Engineer: The target is an Hpt domain-containing protein from Rhodocyclales: MPREPAPAPIESAVHFDPAALRHDLFDSTTALFNVLHTVHPWLADIRGQLRGAVDAGDTASIATICHKLRGGLAQLRASAAVDLVRQLEAACKADLNATLASDNSELLELEAELEALSAELAQFLALR

The starting binder is a nanobody: QVQLVESGGGSVQPGGSLRLSCVVSGYTDGTFAVGWFRQVPGKGLEWVSGILRSDSSTYYADSVKGRFTISQDNAKNTVYLQMNSLKPEDTAMYYCAALAIDYDYDYPYSYWGKGTQVTVSS

In silico complex, binder last:
């Protein structure tokens, strides 16, 4: 069986950019981990809010939630997730009275990316 | 737009104290850090201290730990740098900067003040 590669160093990730974030945070590893400890539970909470708004058919709430996601995801330099949430926000804002289907492909792609990001954050937090 | 105005600089003798203020206007939900930087003419910028909005935690460069204290007063939208036990090597132009999301491009961007001069000499 092929050997799994060693875990990536703290400055390398797939779903966000910890090296750029650490640089933004005064080149402080301590500040980086303080932010990640705040963001990880926030991401879990807002993912639940998103699914709840979708299940309720509340497109205005979906747009508001996407805007909050953009801020937190941009801080992480999570460019893939930012791109997906930006697209979904724009679609929702184009018609706030339209119902977003609970199996909409852009929504499902966003939710999969956020889940992967959340799992990667958990891995980084475990390195302490 | 986030705008920052520093004040409180001046001339003091070694061992003296100064308190710098940074008034931040145009705060947005995307503002997540404020920091102090300094520059000696002909040298690069040196980070001095920072404060995170998420948990109000504070950070210091090794060269100033124990002598400088960063704090904030959210009611006045002001960040302070208390500088004690000043040394000649602390002489520099001091800038505050805010790290905030630029929502046109969805990434962090730094906003800078014009600076305030600190001079420590006999």
């Amino acid at each position: 069986m092929p050997r799994e590669p060693a875990p990536a160093p703290i400055e390398s990730a797939v779903h966000f950019d910890p090296a750029a974030l650490r640089h933004d945070l005064f080149d402080s590893t301590t500040a980086l981990f303080n932010v990640l400890h705040t963001v990880h539970p926030w991401l879990a909470d807002i993912r639940g809010q998103l699914r709840g708004a979708v299940d309720a058919g509340d497109t205005a709430s979906i747009a508001t939630i996407c805007h909050k996601l953009r801020g937190g995801l941009a801080q992480l330099r999570a460019s893939a997730a930012v791109d997906l949430v930006r697209q979904l926000e724009a679609a929702c804002k184009a018609d706030l009275n339209a119902t977003l289907a609970s199996d909409n492909s852009e929504l499902l792609e966003l939710e999969a990316e956020l889940e992967a990001l959340s799992a990667e954050l958990a891995q980084f937090l475990a390195l302490r | 737009q986030v705008q920052l105005v520093e004040s409180g600089g001046g001339s003091v003798q070694p061992g003296g104290s100064l308190r710098l203020s940074c008034v931040v206007s145009g705060y947005t939900d995307g503002t997540f850090a404020v920091g102090w930087f300094r520059q000696v003419p002909g040298k690069g910028l040196e980070w001095v201290s920072g404060i995170l909005r998420s948990d109000s935690s504070t950070y210091y460069a090794d060269s100033v730990k124990g002598r400088f204290t960063i704090s904030q007063d959210n009611a006045k939208n002001t960040v302070y740098l208390q500088m004690n036990s000043l040394k000649p090597e602390d002489t520099a132009m001091y800038y505050c900067a805010a790290l905030a999301i630029d929502y046109d491009y969805d990434y962090p961007y730094s906003y800078w003040g014009k600076g305030t001069q600190v001079t420590v000499s006999s």

Where do they meet?

Analyst: Numbering each chain sequentially, the binder's CDR3 lies against a helical stretch of the target that includes Arg70, Ala74, Gln75 and Arg86. CDR1, CDR2 and framework residue Trp47 cover a second patch, around the target's Leu25, Phe26 and Ala31. Every structure and outcome here is a computed prediction, untested by experiment.

Engineer: What happens with tyrosine in place of Ile101 and glutamate in place of Tyr105, both in the binder's CDR3?

Analyst: Predicted binding is much weaker, with no reliable pose. Ile101 rests on the target's Ala74 and Gln75, while Tyr105 only grazes Arg86. A ring may be too bulky at 101, though either replacement could be responsible. The starting binder remains the working design.

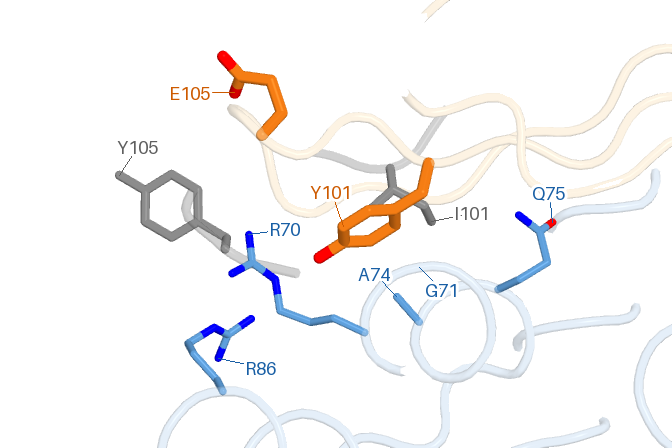
Tyr101 and Glu105 near the target's Ala74, Gln75 and Arg86, with old side chains gray, new ones orange and target residues blue. Throughout, dashed lines are the polar contacts of just the one model drawn; the text goes by what most predictions agree on, which may be fewer bonds.

Engineer: And tyrosine in place of Phe32 with methionine in place of Val34, in CDR1?

Analyst: That is predicted to destabilize the complex severely. Phe32 lies against the target's Leu25 and Gln75, and Val34 hardly reaches Phe26. The added hydroxyl might be hard to bury, but there is no dependable structure to show it.

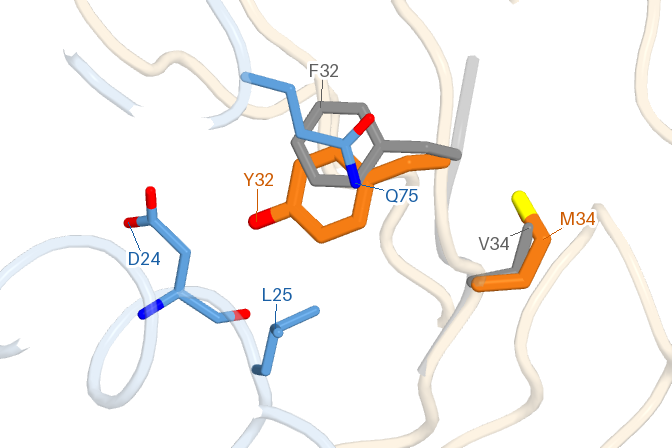
Tyr32 and Met34 overlaid on the earlier pose, with the target's Asp24, Leu25 and Gln75.

Engineer: What about histidine in place of Phe32 and leucine in place of its neighbor Ala33?

Analyst: The pair is predicted to be strongly deleterious, and the pose becomes uncertain. Histidine, like tyrosine, brings polarity to a ring touching the target's Leu25. Leucine could also crowd Phe26, which Ala33 just brushes.

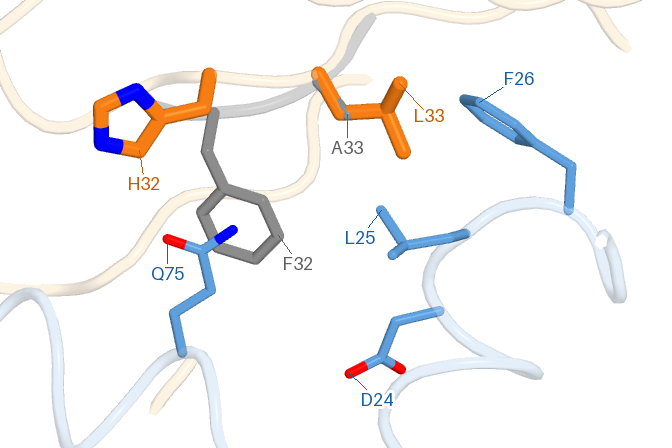
His32 and Leu33 overlaid on the earlier pose, near the target's Leu25, Phe26 and Gln75.

Engineer: Suppose CDR3 has isoleucine in place of Tyr105 and lysine in place of Tyr109.

Analyst: This is predicted to improve binding, and it becomes the working design. The contacts don't explain the gain: position 105 still only skims the target's Arg86, and 109 has no consistent partner before or after.

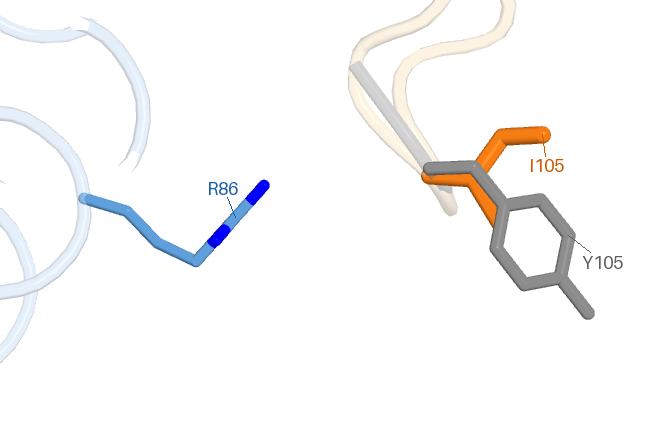
Isoleucine in place of Tyr105, beside the target's Arg86.

Engineer: How does CDR2 take alanine in place of Gly50 and glycine in place of Asp55?

Analyst: Predicted binding is weaker, so neither is kept. Ala50 and the binder's Phe37 now press on the target's Phe26, while position 55 loses its faint touch on Asn34. Meanwhile the binder's Phe32, Leu52 and Tyr59 lose contact with Leu25, Ala31 and Phe26, respectively. The extra methyl may gain local packing at the expense of the surrounding fit.

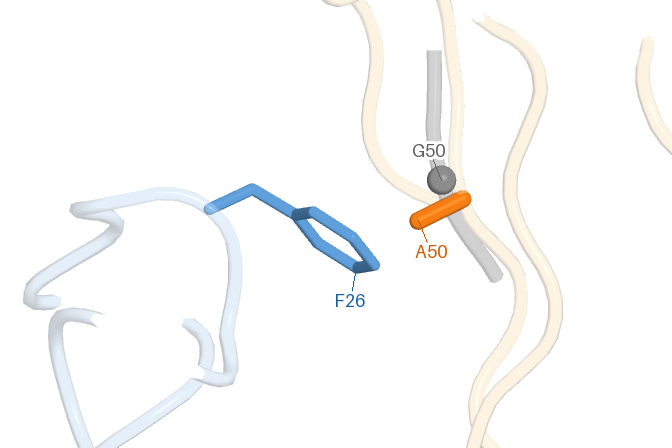
Alanine in place of Gly50, beside the target's Phe26.

Engineer: What of arginine in place of Asp106 and alanine in place of Tyr107, in CDR3?

Analyst: They are expected to reduce affinity sharply, and no trustworthy pose emerges. Asp106 forms salt bridges with the target's Arg70 and Arg86 and touches Val82, so an arginine there would probably be repelled. Alanine also removes the side chain with which Tyr107 lies against Arg77 and hydrogen-bonds to it.

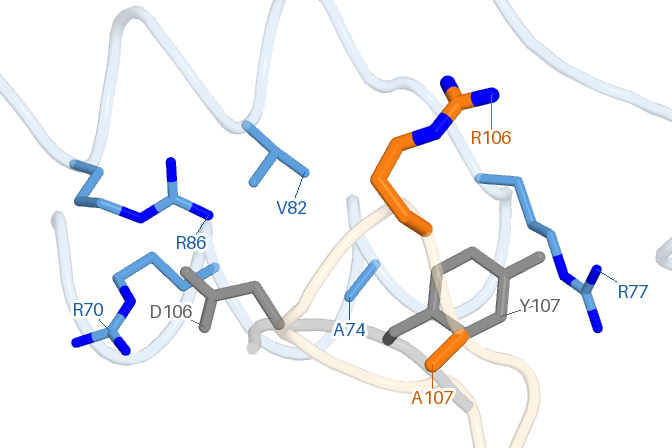
Arg106 and Ala107 overlaid on the earlier pose, among the target's Arg70, Arg77, Val82 and Arg86.

Engineer: Along that loop, how about tryptophan in place of Tyr107 and aspartate in place of Pro108?

Analyst: The design is predicted to impair binding badly and has no settled pose. Pro108 sits on the target's Ala74 and Arg77, and its ring restricts the backbone. Aspartate gives up that rigidity and puts charge by a nonpolar spot, while tryptophan may not reproduce the tyrosine's hydrogen bond.

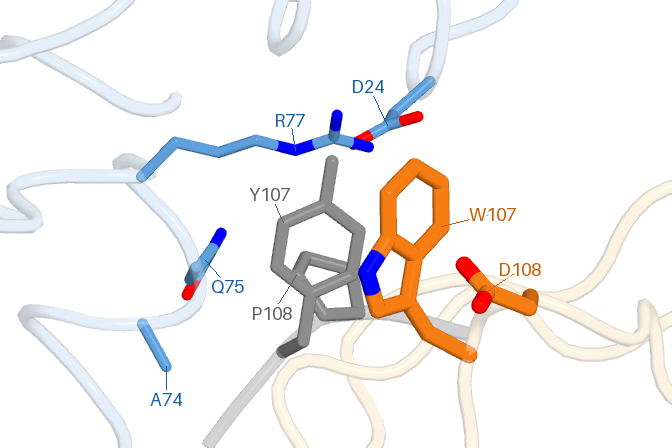
Trp107 and Asp108 overlaid on the earlier pose, near the target's Ala74, Gln75 and Arg77.

Engineer: And phenylalanine in place of Tyr107 with leucine in place of Pro108?

Analyst: Again predicted binding is far weaker, with the placement unresolved. Nonpolar side chains alone don't appear to suffice here. Phenylalanine lacks the hydroxyl that could bond to the target's Arg77, and leucine lacks proline's compact ring.

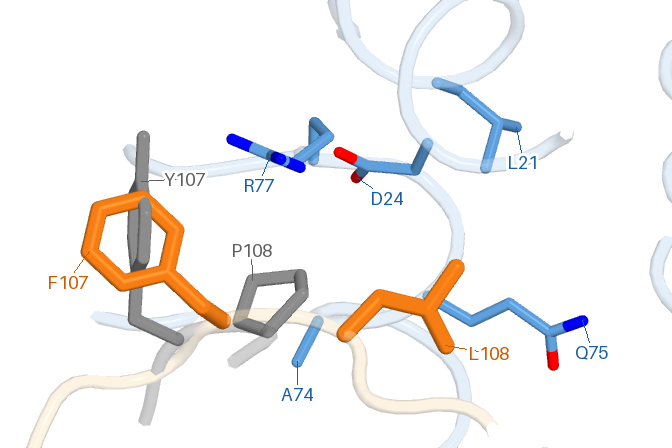
Phe107 and Leu108 with the target's Ala74, Gln75 and Arg77.

Engineer: What does CDR3 do with alanine in place of Ile101 and tyrosine in place of Asp106?

Analyst: The combination is predicted to destabilize the complex greatly, leaving no credible pose. Alanine probably covers less of the target's Gly71, Ala74 and Gln75 than isoleucine does, and tyrosine offers no negative charge to Arg70 and Arg86.

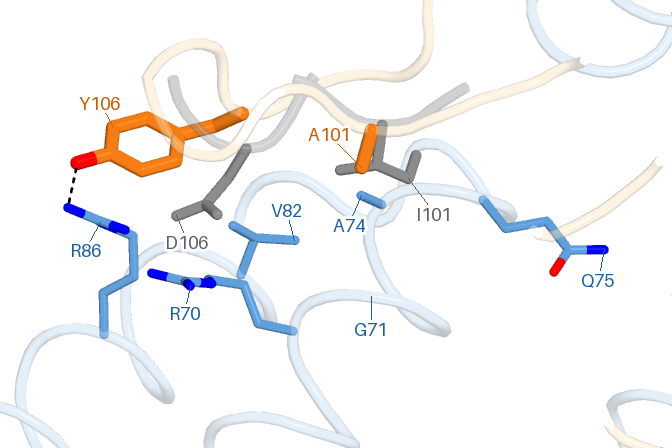
Ala101 and Tyr106 with the target's Arg70, Ala74, Gln75 and Arg86.

Engineer: Consider methionine in place of Ile51, in CDR2, and tryptophan in place of Tyr103, in CDR3.

Analyst: This is predicted to be highly deleterious. Yet Trp103 keeps the tyrosine's packing against the target's His67 and Gly71 and its backbone hydrogen bond to Arg70, and adds packing on Arg70. Position 51 stays marginal to Phe26, which the binder's Tyr59 stops touching. These small shifts don't account for so large a drop.

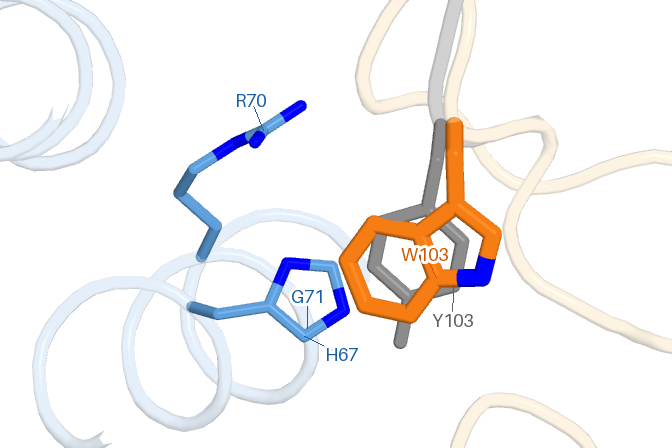
Tryptophan in place of Tyr103, with the target's His67, Arg70 and Gly71.

Engineer: What about asparagine in place of Leu52, in CDR2, and proline in place of Leu99, in CDR3?

Analyst: Together they are expected to reduce affinity steeply, and the binder finds no clear position. Leu52 touches the target's Ala31, and Leu99 touches Asp24. Asparagine makes a nonpolar contact polar, and proline may distort the base of CDR3.

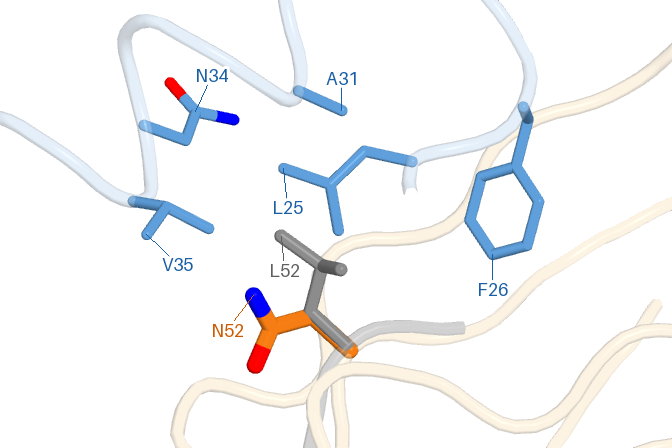
Asn52 overlaid on the earlier pose, near the target's Phe26, Ala31 and Asn34.

Engineer: And methionine in place of Val34 with glycine in place of Leu99?

Analyst: That pair is predicted to stabilize the complex, and both enter the working design. Gly99 gives up the contact with the target's Asp24, but the binder's Phe32 picks it up, and Ala33 settles against Phe26. Removing the leucine may let CDR1 move closer. Met34 remains peripheral, and its acceptance here points toward Tyr32 as the earlier problem, although the surrounding sequence differs.

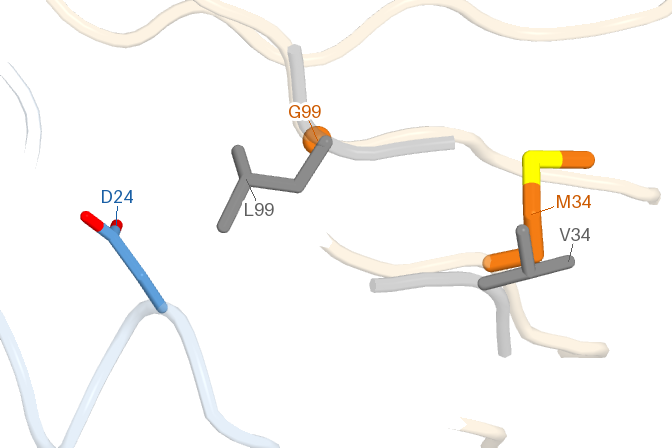
Methionine in place of Val34 and glycine in place of Leu99, with the target's Asp24.

Engineer: How does CDR3 fare with arginine in place of Tyr103 and leucine in place of Pro108?

Analyst: Predicted binding is much weaker, with no convincing pose. Arginine trades the ring lying on the target's His67 and Gly71 for a positive charge near Arg70. Leu108 again removes the proline from Ala74 and Arg77, so the cause is ambiguous.

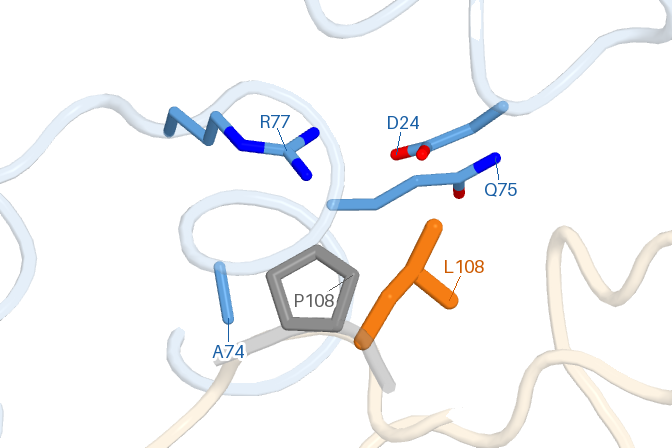
Leu108 overlaid on the earlier pose, near the target's Ala74, Gln75 and Arg77.

Engineer: Take isoleucine in place of Ser57, in CDR2, and glutamate in place of Asp106.

Analyst: They are predicted to impair binding severely, and the pose is unreliable. Glutamate keeps the charge but is one methylene longer, which may spoil its fit between the target's Arg70 and Arg86. Ser57 scarcely meets the target's Asn34, but a bulkier isoleucine could contribute too.

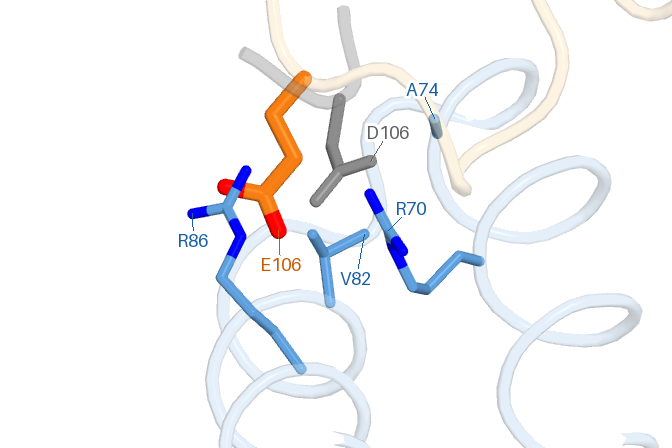
Glu106 overlaid on the earlier pose, among the target's Arg70, Val82 and Arg86.

Engineer: What happens with glutamine in place of Tyr59, in CDR2, and phenylalanine in place of Ile101?

Analyst: The design is predicted to be strongly deleterious and yields no firm pose. Tyr59 spans the target's Phe26, Thr30 and Ala31 and hydrogen-bonds to Asn34. Glutamine can form hydrogen bonds but lacks that broad face. Phenylalanine, like tyrosine before it, may overfill the space by Ala74 and Gln75.

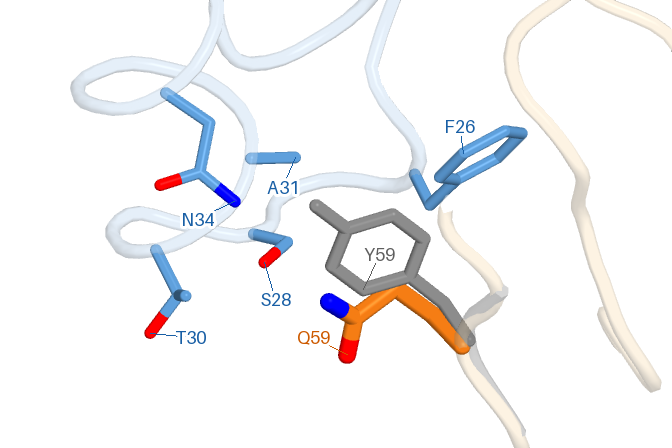
Gln59 overlaid on the earlier pose, with the target's Phe26, Thr30, Ala31 and Asn34.

Engineer: And methionine in place of Ile51 with arginine in place of Pro108?

Analyst: A large drop in affinity is expected, with the binder's placement uncertain. Arginine would bring like charge beside the target's Arg77 and sacrifice the proline's fit on Ala74. Ile51 has little contact with Phe26, but both designs containing Met51 do poorly, so it cannot be cleared.

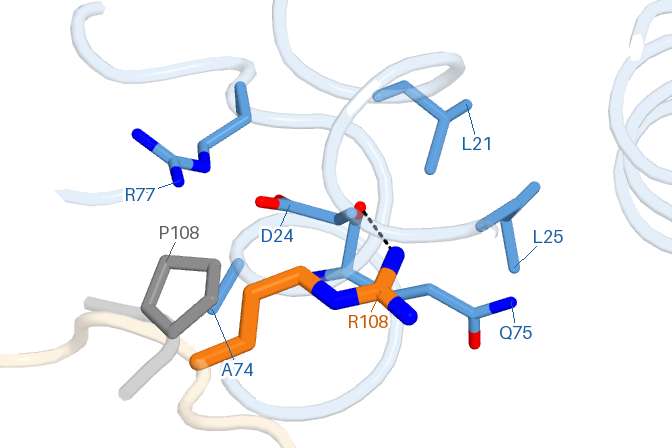
Arginine in place of Pro108, near the target's Asp24, Ala74 and Arg77.

Engineer: How about phenylalanine in place of Ser57 and glycine in place of Asp106?

Analyst: Predicted binding is far weaker, and the binder adopts a different pose. Gly106 has no lasting contact, and Phe57 lands on the target's Gln75, whereas the serine sits near Asn34. Losing the salt bridges to Arg70 and Arg86 plausibly frees the binder to shift.

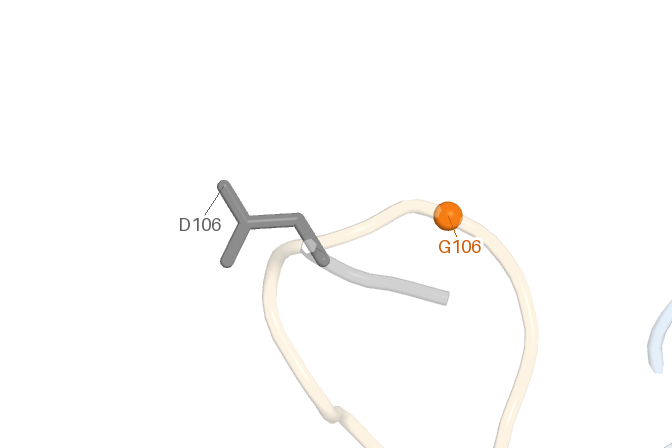
Glycine in place of Asp106, with the old binder overlaid on the new pose and no target residue close enough to draw.

Engineer: What about isoleucine in place of Thr31, in CDR1, and arginine in place of Gly99?

Analyst: This is expected to enhance affinity, and both replacements are kept. Where glycine has no steady partner, Arg99 forms a salt bridge with the target's Glu4, hydrogen-bonds to the backbone of His23 and Asp24, and lies against Asp24 and Phe26. Framework residue Phe37 gains contact with Glu4 and Phe26, and Leu45 with Pro2. In exchange, Leu52 leaves Phe26 and Ala31, and Tyr59 leaves Phe26. Position 31 makes no steady contact either way, so arginine is the likelier cause, though it is never tested alone.

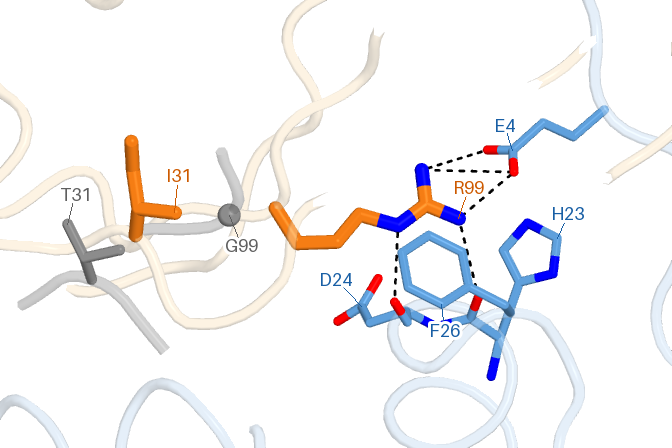
Arg99 and Ile31 with the target's Glu4, His23, Asp24 and Phe26.

Engineer: Which design comes out best overall?

Analyst: That one, which carries Ile31, Met34, Arg99, Ile105 and Lys109. Its predicted binding is far stronger than the starting binder's, and its interface is modelled with confidence.

Its sequence is: QVQLVESGGGSVQPGGSLRLSCVVSGYTDGIFAMGWFRQVPGKGLEWVSGILRSDSSTYYADSVKGRFTISQDNAKNTVYLQMNSLKPEDTAMYYCAARAIDYDIDYPKSYWGKGTQVTVSS

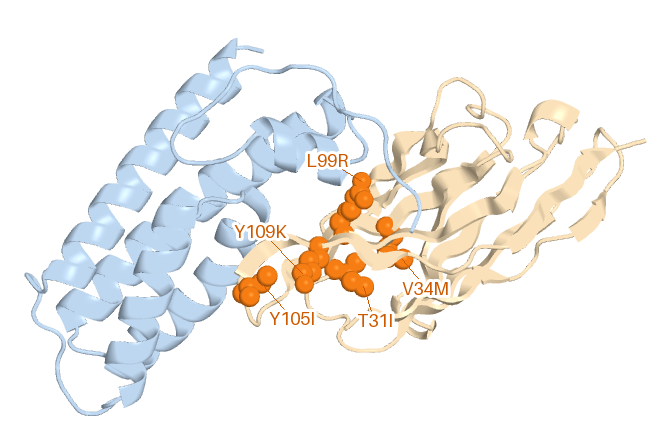
The final complex, with the target pale blue, the binder pale orange and side chains that differ from the start as orange spheres.

Engineer: So what does this target want from a binder?

Analyst: The predictions favor a closely fitted CDR3, with the caution that replacements come in pairs, so individual roles are inferred. Position 106 suits a short acidic side chain between the target's Arg70 and Arg86. Ile101 supplies a medium-sized branched group for Ala74 and Gln75, Tyr103 a ring over Gly71, and Tyr107 and Pro108 the packing around Arg77. At 99, a long cationic side chain can reach the target's Glu4 and the backbone of His23 and Asp24.

Outside CDR3, they favor the nonpolar ring of Phe32 against the target's Leu25, and Tyr59 across Thr30, Ala31 and Asn34. The binder's Ala33, Phe37 and Trp47 surround Phe26, while framework residues Leu45, Tyr95 and Trp112 receive the target's N-terminal loop.

The changes to avoid are polar rings at 32, a larger or much smaller residue at 101, positive charge facing the target's arginines, and the loss of Asp106, Tyr107 or Pro108. There is more latitude at 31, 34, 105 and 109, which touch the target lightly or not at all.